# Fitting a Nanobody to a Helical Face of Tyrosines and Mixed Charge

The target is an HCP-like protein from Glomeraceae; the sequence used may be one domain of it. The binder is a nanobody. The chemical problem is variety: within one mostly helical site, the target offers exposed tyrosine rings, a greasy patch, and acidic and basic side chains close together. A binder must suit all three.

Whether a mutation helps or hurts is a computed judgement, drawn from a structure prediction model's scoring of the interface; the structures are models too, and nothing here is measured. Both chains are numbered sequentially, so binder numbers may differ from antibody schemes.

Target sequence: MEGIEMLKYAAENGLVMGQTFLGEAYERGQIGEKINDKEAIKFYFKAAKQNRGYYSHVAQLRLRDFRASNKILAGEEDIENVIKIYVEELKYYYDGKEKMLENIH

Starting binder, the first working design: QVQLQESGGGLEQPGGSLRLSCATSGVTVSTYNMGWYRQAPGKQRELVATFGGTWRPLYADFVEGRFTISRDNAKNTVYLQMNGLRPEDTAVYYCHAVRPNFKGFSYTEYWGQGTQVTVSS

## 1. Mutations at positions 33, 56, 59 and 105

By prediction, combining Asn33 to Ser, Arg56 to Phe, Tyr59 to Phe and Phe105 to Ile appears to boost binding, and the mutant becomes the working design. Arg56 pairs with the target's Glu27 but sits near its like-charged Arg62; Phe56 instead lies against Glu24, Glu27 and Arg28. Ser33 keeps the hydrogen bond to the target's Tyr55, Phe59 gains a backbone one to Arg64, and Ile105 loses Phe105's greasy contacts. Relief from the charge clash may contribute, but the four mutations cannot be separated.

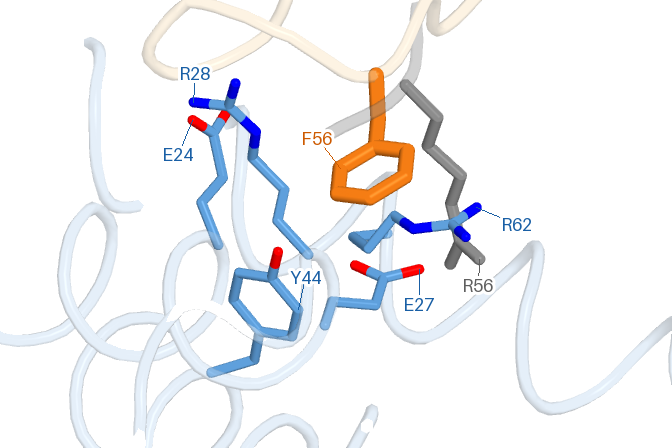
Arg56 to Phe near the target's Glu27, Arg28 and Arg62, with the old side chain gray, the new one orange and the target's residues blue. Here and below, any dashes link polar atoms that lie close in one sampled model; the text follows the consensus of the predictions, so the two can differ.

## 2. Mutations at positions 53, 101, 102 and 109

Against the target, Gly53 to Asn, Asn101 to Leu, Phe102 to Val and Glu109 to Asp together make for a much worse binder, by prediction. The working design stands. Its Phe102 fills a greasy patch formed by the target's Met6, Leu7, Met17 and Phe21, while the backbone of Gly53 hydrogen-bonds to Glu24. The mutant's complex cannot be modelled with confidence, so its new contacts are unknown. Valine's smaller side chain probably fills the patch less well, though any of the four could be responsible.

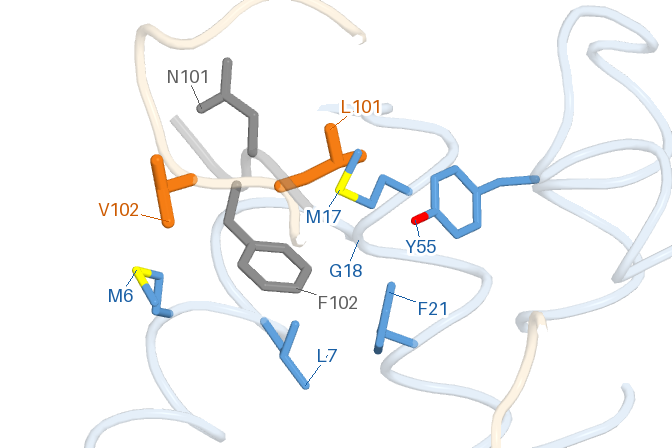
Phe102 to Val and Asn101 to Leu, near the target's Met6, Leu7, Met17 and Phe21.

## 3. A mutation at position 33

Assuming the binder acquires Ser33 to Pro, its complex with the target is predicted to be less stable, so the mutation is not kept. Ser33 touches the target's Tyr54 and Tyr55 and hydrogen-bonds to Tyr55. Pro33 touches only Tyr54, and the modelled pose shifts, losing the contacts of Gly53 and Thr54 with Glu24 and Phe21 respectively. A likely reason is that proline has no hydroxyl with which to replace serine's hydrogen bond.

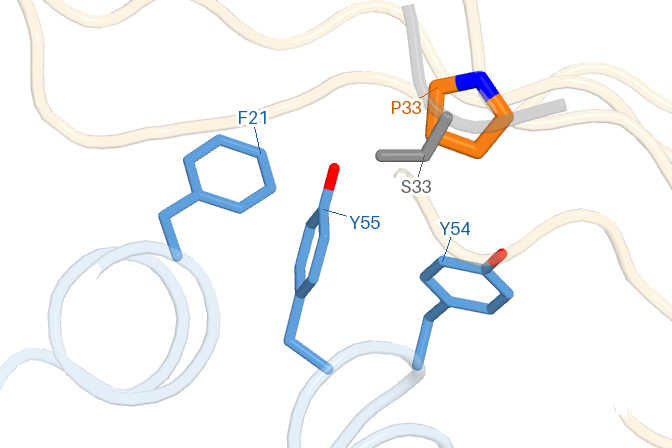
Ser33 to Pro beside the target's Tyr54 and Tyr55.

## 4. A mutation at position 58

The expected effect of Leu58 to Ile on affinity is beneficial, and the mutant becomes the new working design. Leu58 rests on the target's Val58, Leu61 and Arg62; Ile58 keeps the last two but gives up Val58. Elsewhere, Gln44 now meets Tyr93 and Glu109 hydrogen-bonds to Tyr94, while Glu46 and Tyr107 lose contacts with Tyr92 and Tyr54. This exchange does not clearly explain the gain.

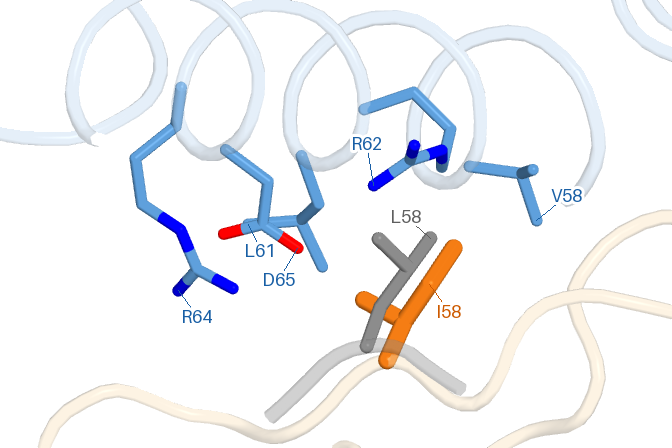
Leu58 to Ile near the target's Val58, Leu61 and Arg62.

## 5. Mutations at positions 53, 56, 100 and 107

So, the variant with Gly53 to His, Phe56 to His, Pro100 to Val and Tyr107 to Ile versus the working design: the variant is predicted to bind far more weakly, and is dropped. Phe56 lies across the target's Glu24, Glu27, Arg28 and Arg62; Pro100 meets Phe21, and Tyr107 meets Met17 and Tyr55. No trustworthy pose shows what replaces them. Losing the aromatic ring of Tyr107 may hurt, but the blame is shared.

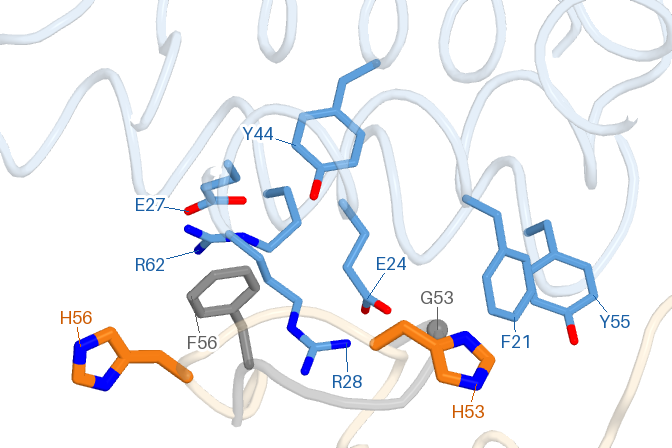
Phe56 to His and Gly53 to His, near the target's Glu24, Glu27, Arg28 and Arg62.

## 6. Mutations at positions 53, 55, 56 and 58

By prediction, Gly53 to Ser, Trp55 to Arg, Phe56 to Arg and Ile58 to Ala together appear to compromise binding severely. The working design is unchanged. Trp55 and Phe56 both lie against the target's Arg28, and Phe56 and Ile58 against Arg62. The new pose is too uncertain to read, but two added arginines would plausibly be repelled by these target arginines. The separate effects remain unknown.

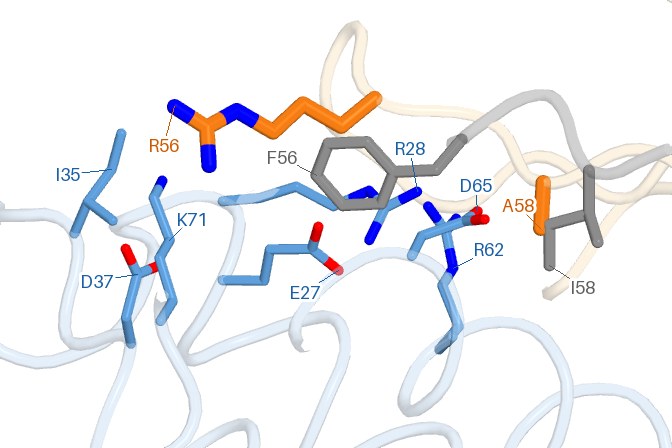
Phe56 to Arg and Ile58 to Ala near the target's Glu27, Arg28, Arg62 and Asp65.

## 7. Mutations at positions 33, 56, 101 and 104

Against the target, Ser33 to Met, Phe56 to His, Asn101 to Phe and Gly104 to Phe make for a far worse binder, according to the model, and none is carried forward. Ser33 hydrogen-bonds to the target's Tyr55, whereas Asn101 and Gly104 have only marginal contact with Met17 and Leu15. Methionine cannot supply serine's hydroxyl, which may matter, but the mutant lacks a reliable pose and the mutations arrive together.

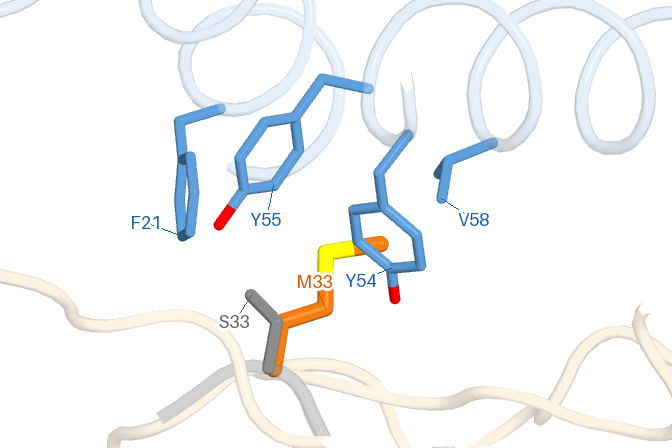
Ser33 to Met beside the target's Tyr54 and Tyr55.

## 8. A mutation at position 56

Assuming the binder acquires Phe56 to Gly, the complex is predicted to be far less stable, and the working design stays. Phe56 covers the target's Glu24, Glu27, Arg28 and Arg62; Gly56 makes no lasting contact. The pose also shifts: Ser33 loses its hydrogen bond to Tyr55, while Ile105 gains Met6 and Ala10. With only one residue changed, the loss traces to position 56, most likely because glycine has no side chain to cover this surface.

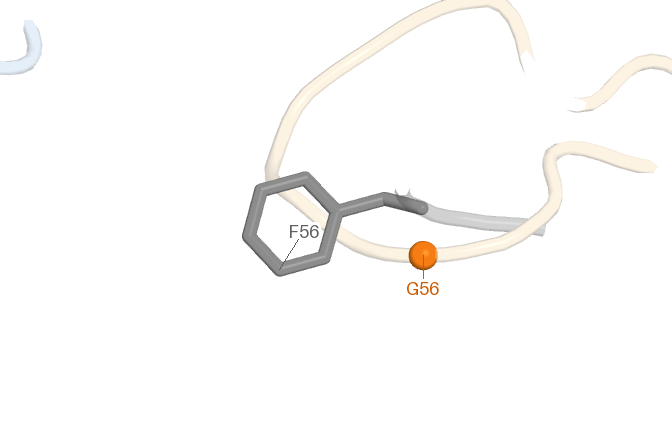
Phe56 to Gly, with no target residue close enough to be drawn.

## 9. A mutation at position 98

The expected effect of Val98 to Glu on affinity is strongly detrimental, so valine stays. Val98 sits against the rings of the target's Tyr54 and Tyr55. Glu98 instead touches Gly53 and hydrogen-bonds to the backbone of Tyr54, in a different overall pose. The new hydrogen bond does not rescue the prediction, perhaps because a charged group is poorly suited to a place between binder and tyrosine rings.

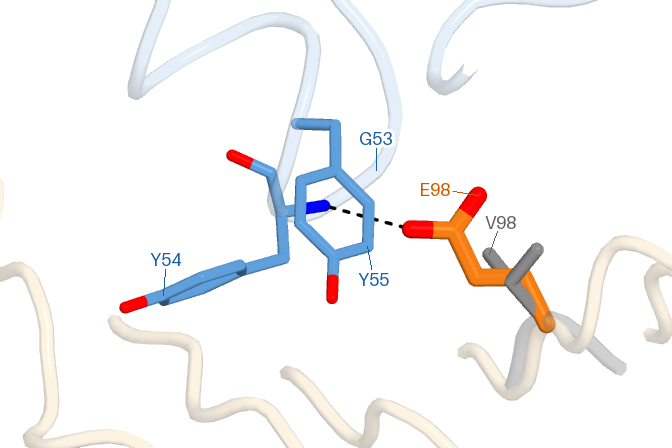
Val98 to Glu near the target's Gly53, Tyr54 and Tyr55.

## 10. Mutations at positions 50, 52, 56 and 102

So, the variant with Thr50 to Leu, Gly52 to Val, Phe56 to Asn and Phe102 to Leu versus the working design: the variant is predicted to bind far more weakly, and is set aside. Thr50 and the backbone of Gly52 each hydrogen-bond to the target's Tyr54. Leucine's side chain cannot form such a bond, a plausible part of the loss. Without a dependable pose, the contributions cannot be divided.

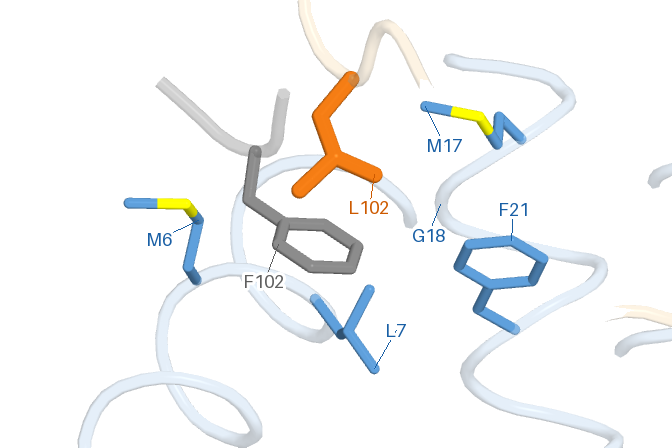
Phe102 to Leu near the target's Met6, Leu7, Met17 and Phe21.

## 11. Mutations at positions 56, 100, 101 and 102

By prediction, Phe56 to Leu, Pro100 to Leu, Asn101 to Ser and Phe102 to Tyr appear to compromise binding badly when combined. The working design remains. Phe102 occupies the greasy patch of the target's Met6, Leu7, Met17 and Phe21, where tyrosine's added hydroxyl may be unwelcome. The model settles on no clear pose, so this is only one candidate among four.

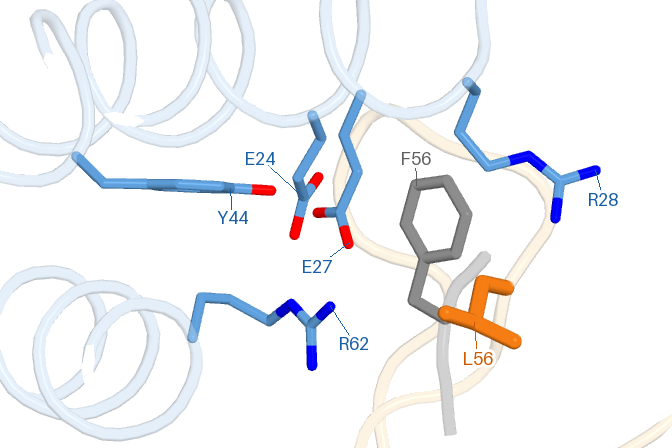
Phe56 to Leu near the target's Glu24, Glu27, Arg28 and Arg62.

## 12. Mutations at positions 53, 58, 100 and 101

Against the target, Gly53 to Ser, Ile58 to Val, Pro100 to Thr and Asn101 to Tyr make for a much worse binder in the prediction, and are discarded. Ile58 touches the target's Leu61 and Arg62, and Pro100 touches Phe21. Threonine's polarity may suit Phe21 less well, but the pose is unresolved and no single mutation can be blamed.

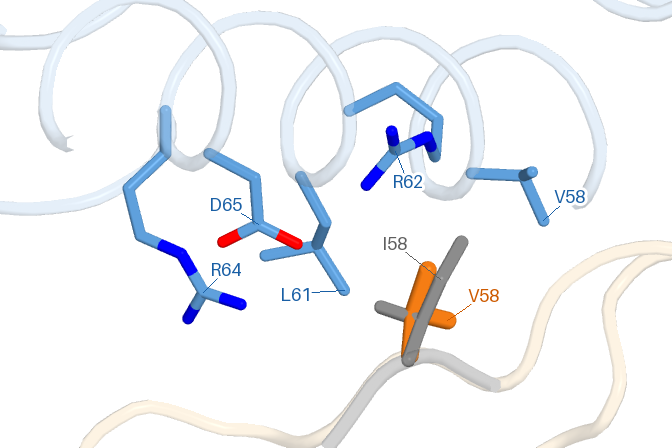
Ile58 to Val near the target's Val58, Leu61 and Arg62.

## 13. Mutations at positions 55, 100, 101 and 103

Assuming the binder acquires Trp55 to Phe, Pro100 to Phe, Asn101 to Asp and Lys103 to Arg, the complex is predicted to be far less stable. The working design is kept. Trp55 lies on the target's Glu24 and Arg28, and Lys103 on Met6. Phenylalanine is smaller than tryptophan and may cover less, but the mutant's contacts cannot be modelled reliably and the cause stays open.

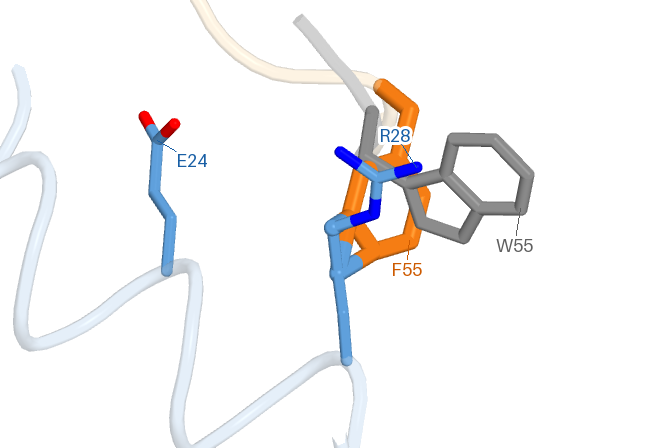
Trp55 to Phe near the target's Glu24 and Arg28.

## 14. Mutations at positions 53, 56, 100 and 107

The expected effect on affinity of Gly53 to Asn, Phe56 to Ile, Pro100 to Ile and Tyr107 to Trp is strongly detrimental, and the working design holds. Phe56 spans the target's Glu24, Glu27, Arg28 and Arg62; isoleucine lacks its flat ring and may cover them less fully. Tyr107, which meets Met17 and Tyr55, changes too, and no firm pose separates the effects.

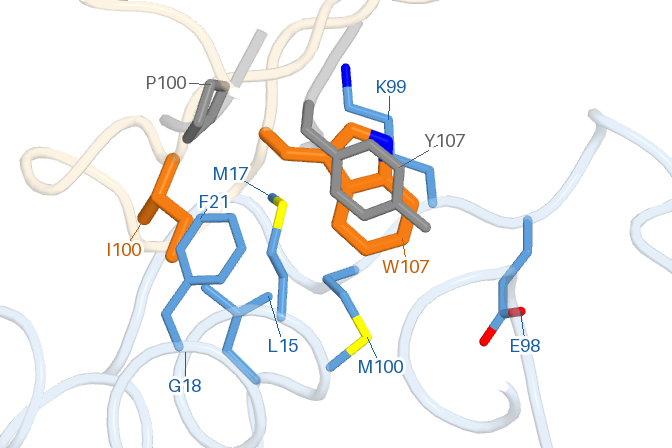
Tyr107 to Trp and Pro100 to Ile near the target's Met17 and Phe21.

## 15. A mutation at position 54

So, the Thr54 to Glu variant versus the working design: the variant is predicted to bind far more weakly, and threonine stays. Thr54 touches the target's Phe21 and hydrogen-bonds to Glu24 through both backbone and side chain. The mutant's pose is uncertain, but this is a lone mutation, and repulsion between a new glutamate and the target's Glu24 is a likely reason.

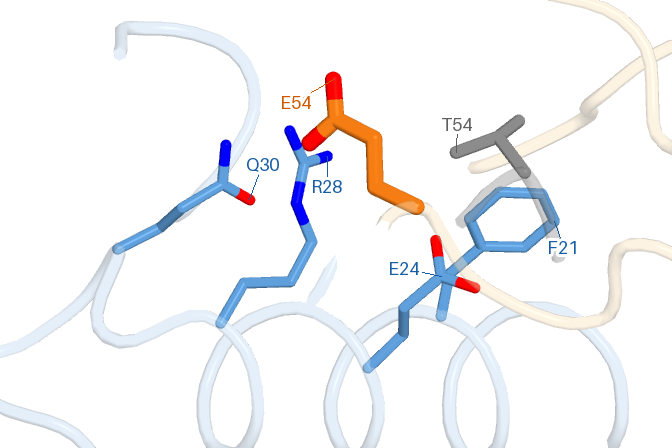
Thr54 to Glu near the target's Phe21, Glu24 and Arg28.

## 16. A mutation at position 56

By prediction, Phe56 to Tyr appears to compromise binding, though less drastically than glycine does here. It is not adopted. Tyr56 gains a hydrogen bond to the backbone of the target's Glu27 and stays against Glu27 and Arg28, but leaves Glu24 and Arg62. Gly53 also loses its backbone hydrogen bond to Glu24. The added hydroxyl's bond apparently does not repay the lost contacts.

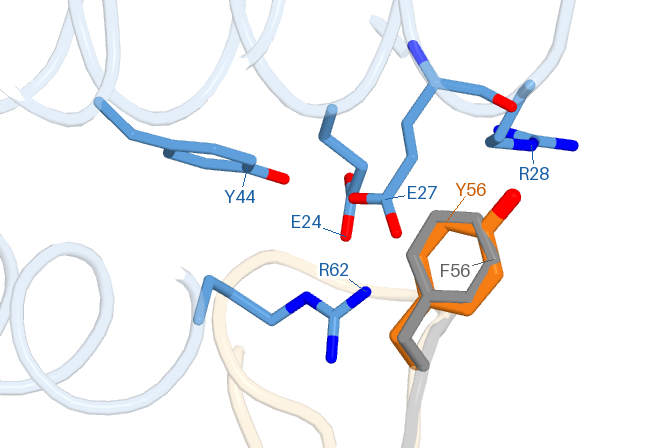
Phe56 to Tyr near the target's Glu24, Glu27, Arg28 and Arg62.

## 17. A mutation at position 56

Against the target, Phe56 to Arg makes for a far worse binder, by prediction, and phenylalanine stays. This restores the starting residue within the improved design, but yields no confident pose. Repulsion from the target's Arg28 and Arg62 may outweigh attraction to Glu24 and Glu27. The result supports a real contribution from Phe56 in the present design, without dividing the credit for the first mutant.

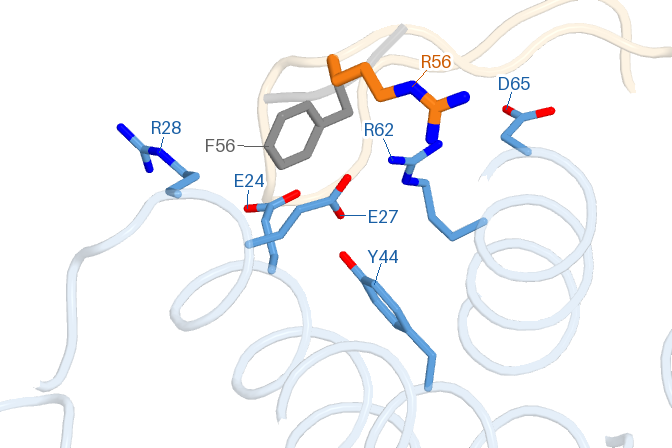
Phe56 to Arg near the target's Glu24, Glu27, Arg28 and Arg62.

## The final design

The overall best is the mutant from trial 4, carrying Ser33, Phe56, Ile58, Phe59 and Ile105. It is predicted to bind far better than the starting binder, with a confidently modelled interface.

Final sequence: QVQLQESGGGLEQPGGSLRLSCATSGVTVSTYSMGWYRQAPGKQRELVATFGGTWFPIFADFVEGRFTISRDNAKNTVYLQMNGLRPEDTAVYYCHAVRPNFKGISYTEYWGQGTQVTVSS

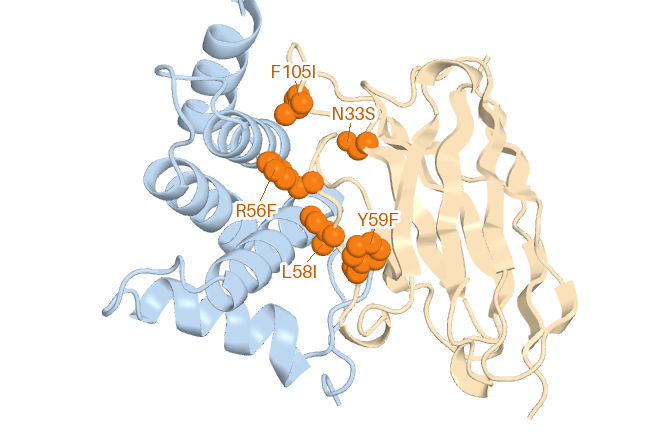
The whole final complex, with the target pale blue, the binder pale orange and the side chains that differ from the start shown as orange spheres.

## What this target wants from a binder

The predictions favor a broad, uncharged aromatic at position 56, lying over the target's Glu24, Glu27, Arg28 and Arg62. Phenylalanine is the best residue tried: glycine, tyrosine and arginine each do worse alone, while histidine, asparagine, leucine and isoleucine fail only in company.

Near the target's tyrosines, they favor a small hydroxyl side chain at 33 and a compact, uncharged one at 98; proline at 33 and glutamate at 98 are best avoided. Position 54 favors threonine, which hydrogen-bonds to Glu24, over another acid. At 58, isoleucine is modestly preferred to leucine, for reasons the contacts leave unclear.

The working design also relies on Phe102 in the greasy patch, Pro100 on Phe21, Trp55 on Glu24 and Arg28, Tyr107 on Met17 and Tyr55, and hydrogen bonds to Tyr54 from Thr50 and to Glu24 from the backbone of Gly53. Changes at these positions accompany large predicted losses, but always in groups, so keeping them is prudent rather than proven. Testing them singly would show which matter most.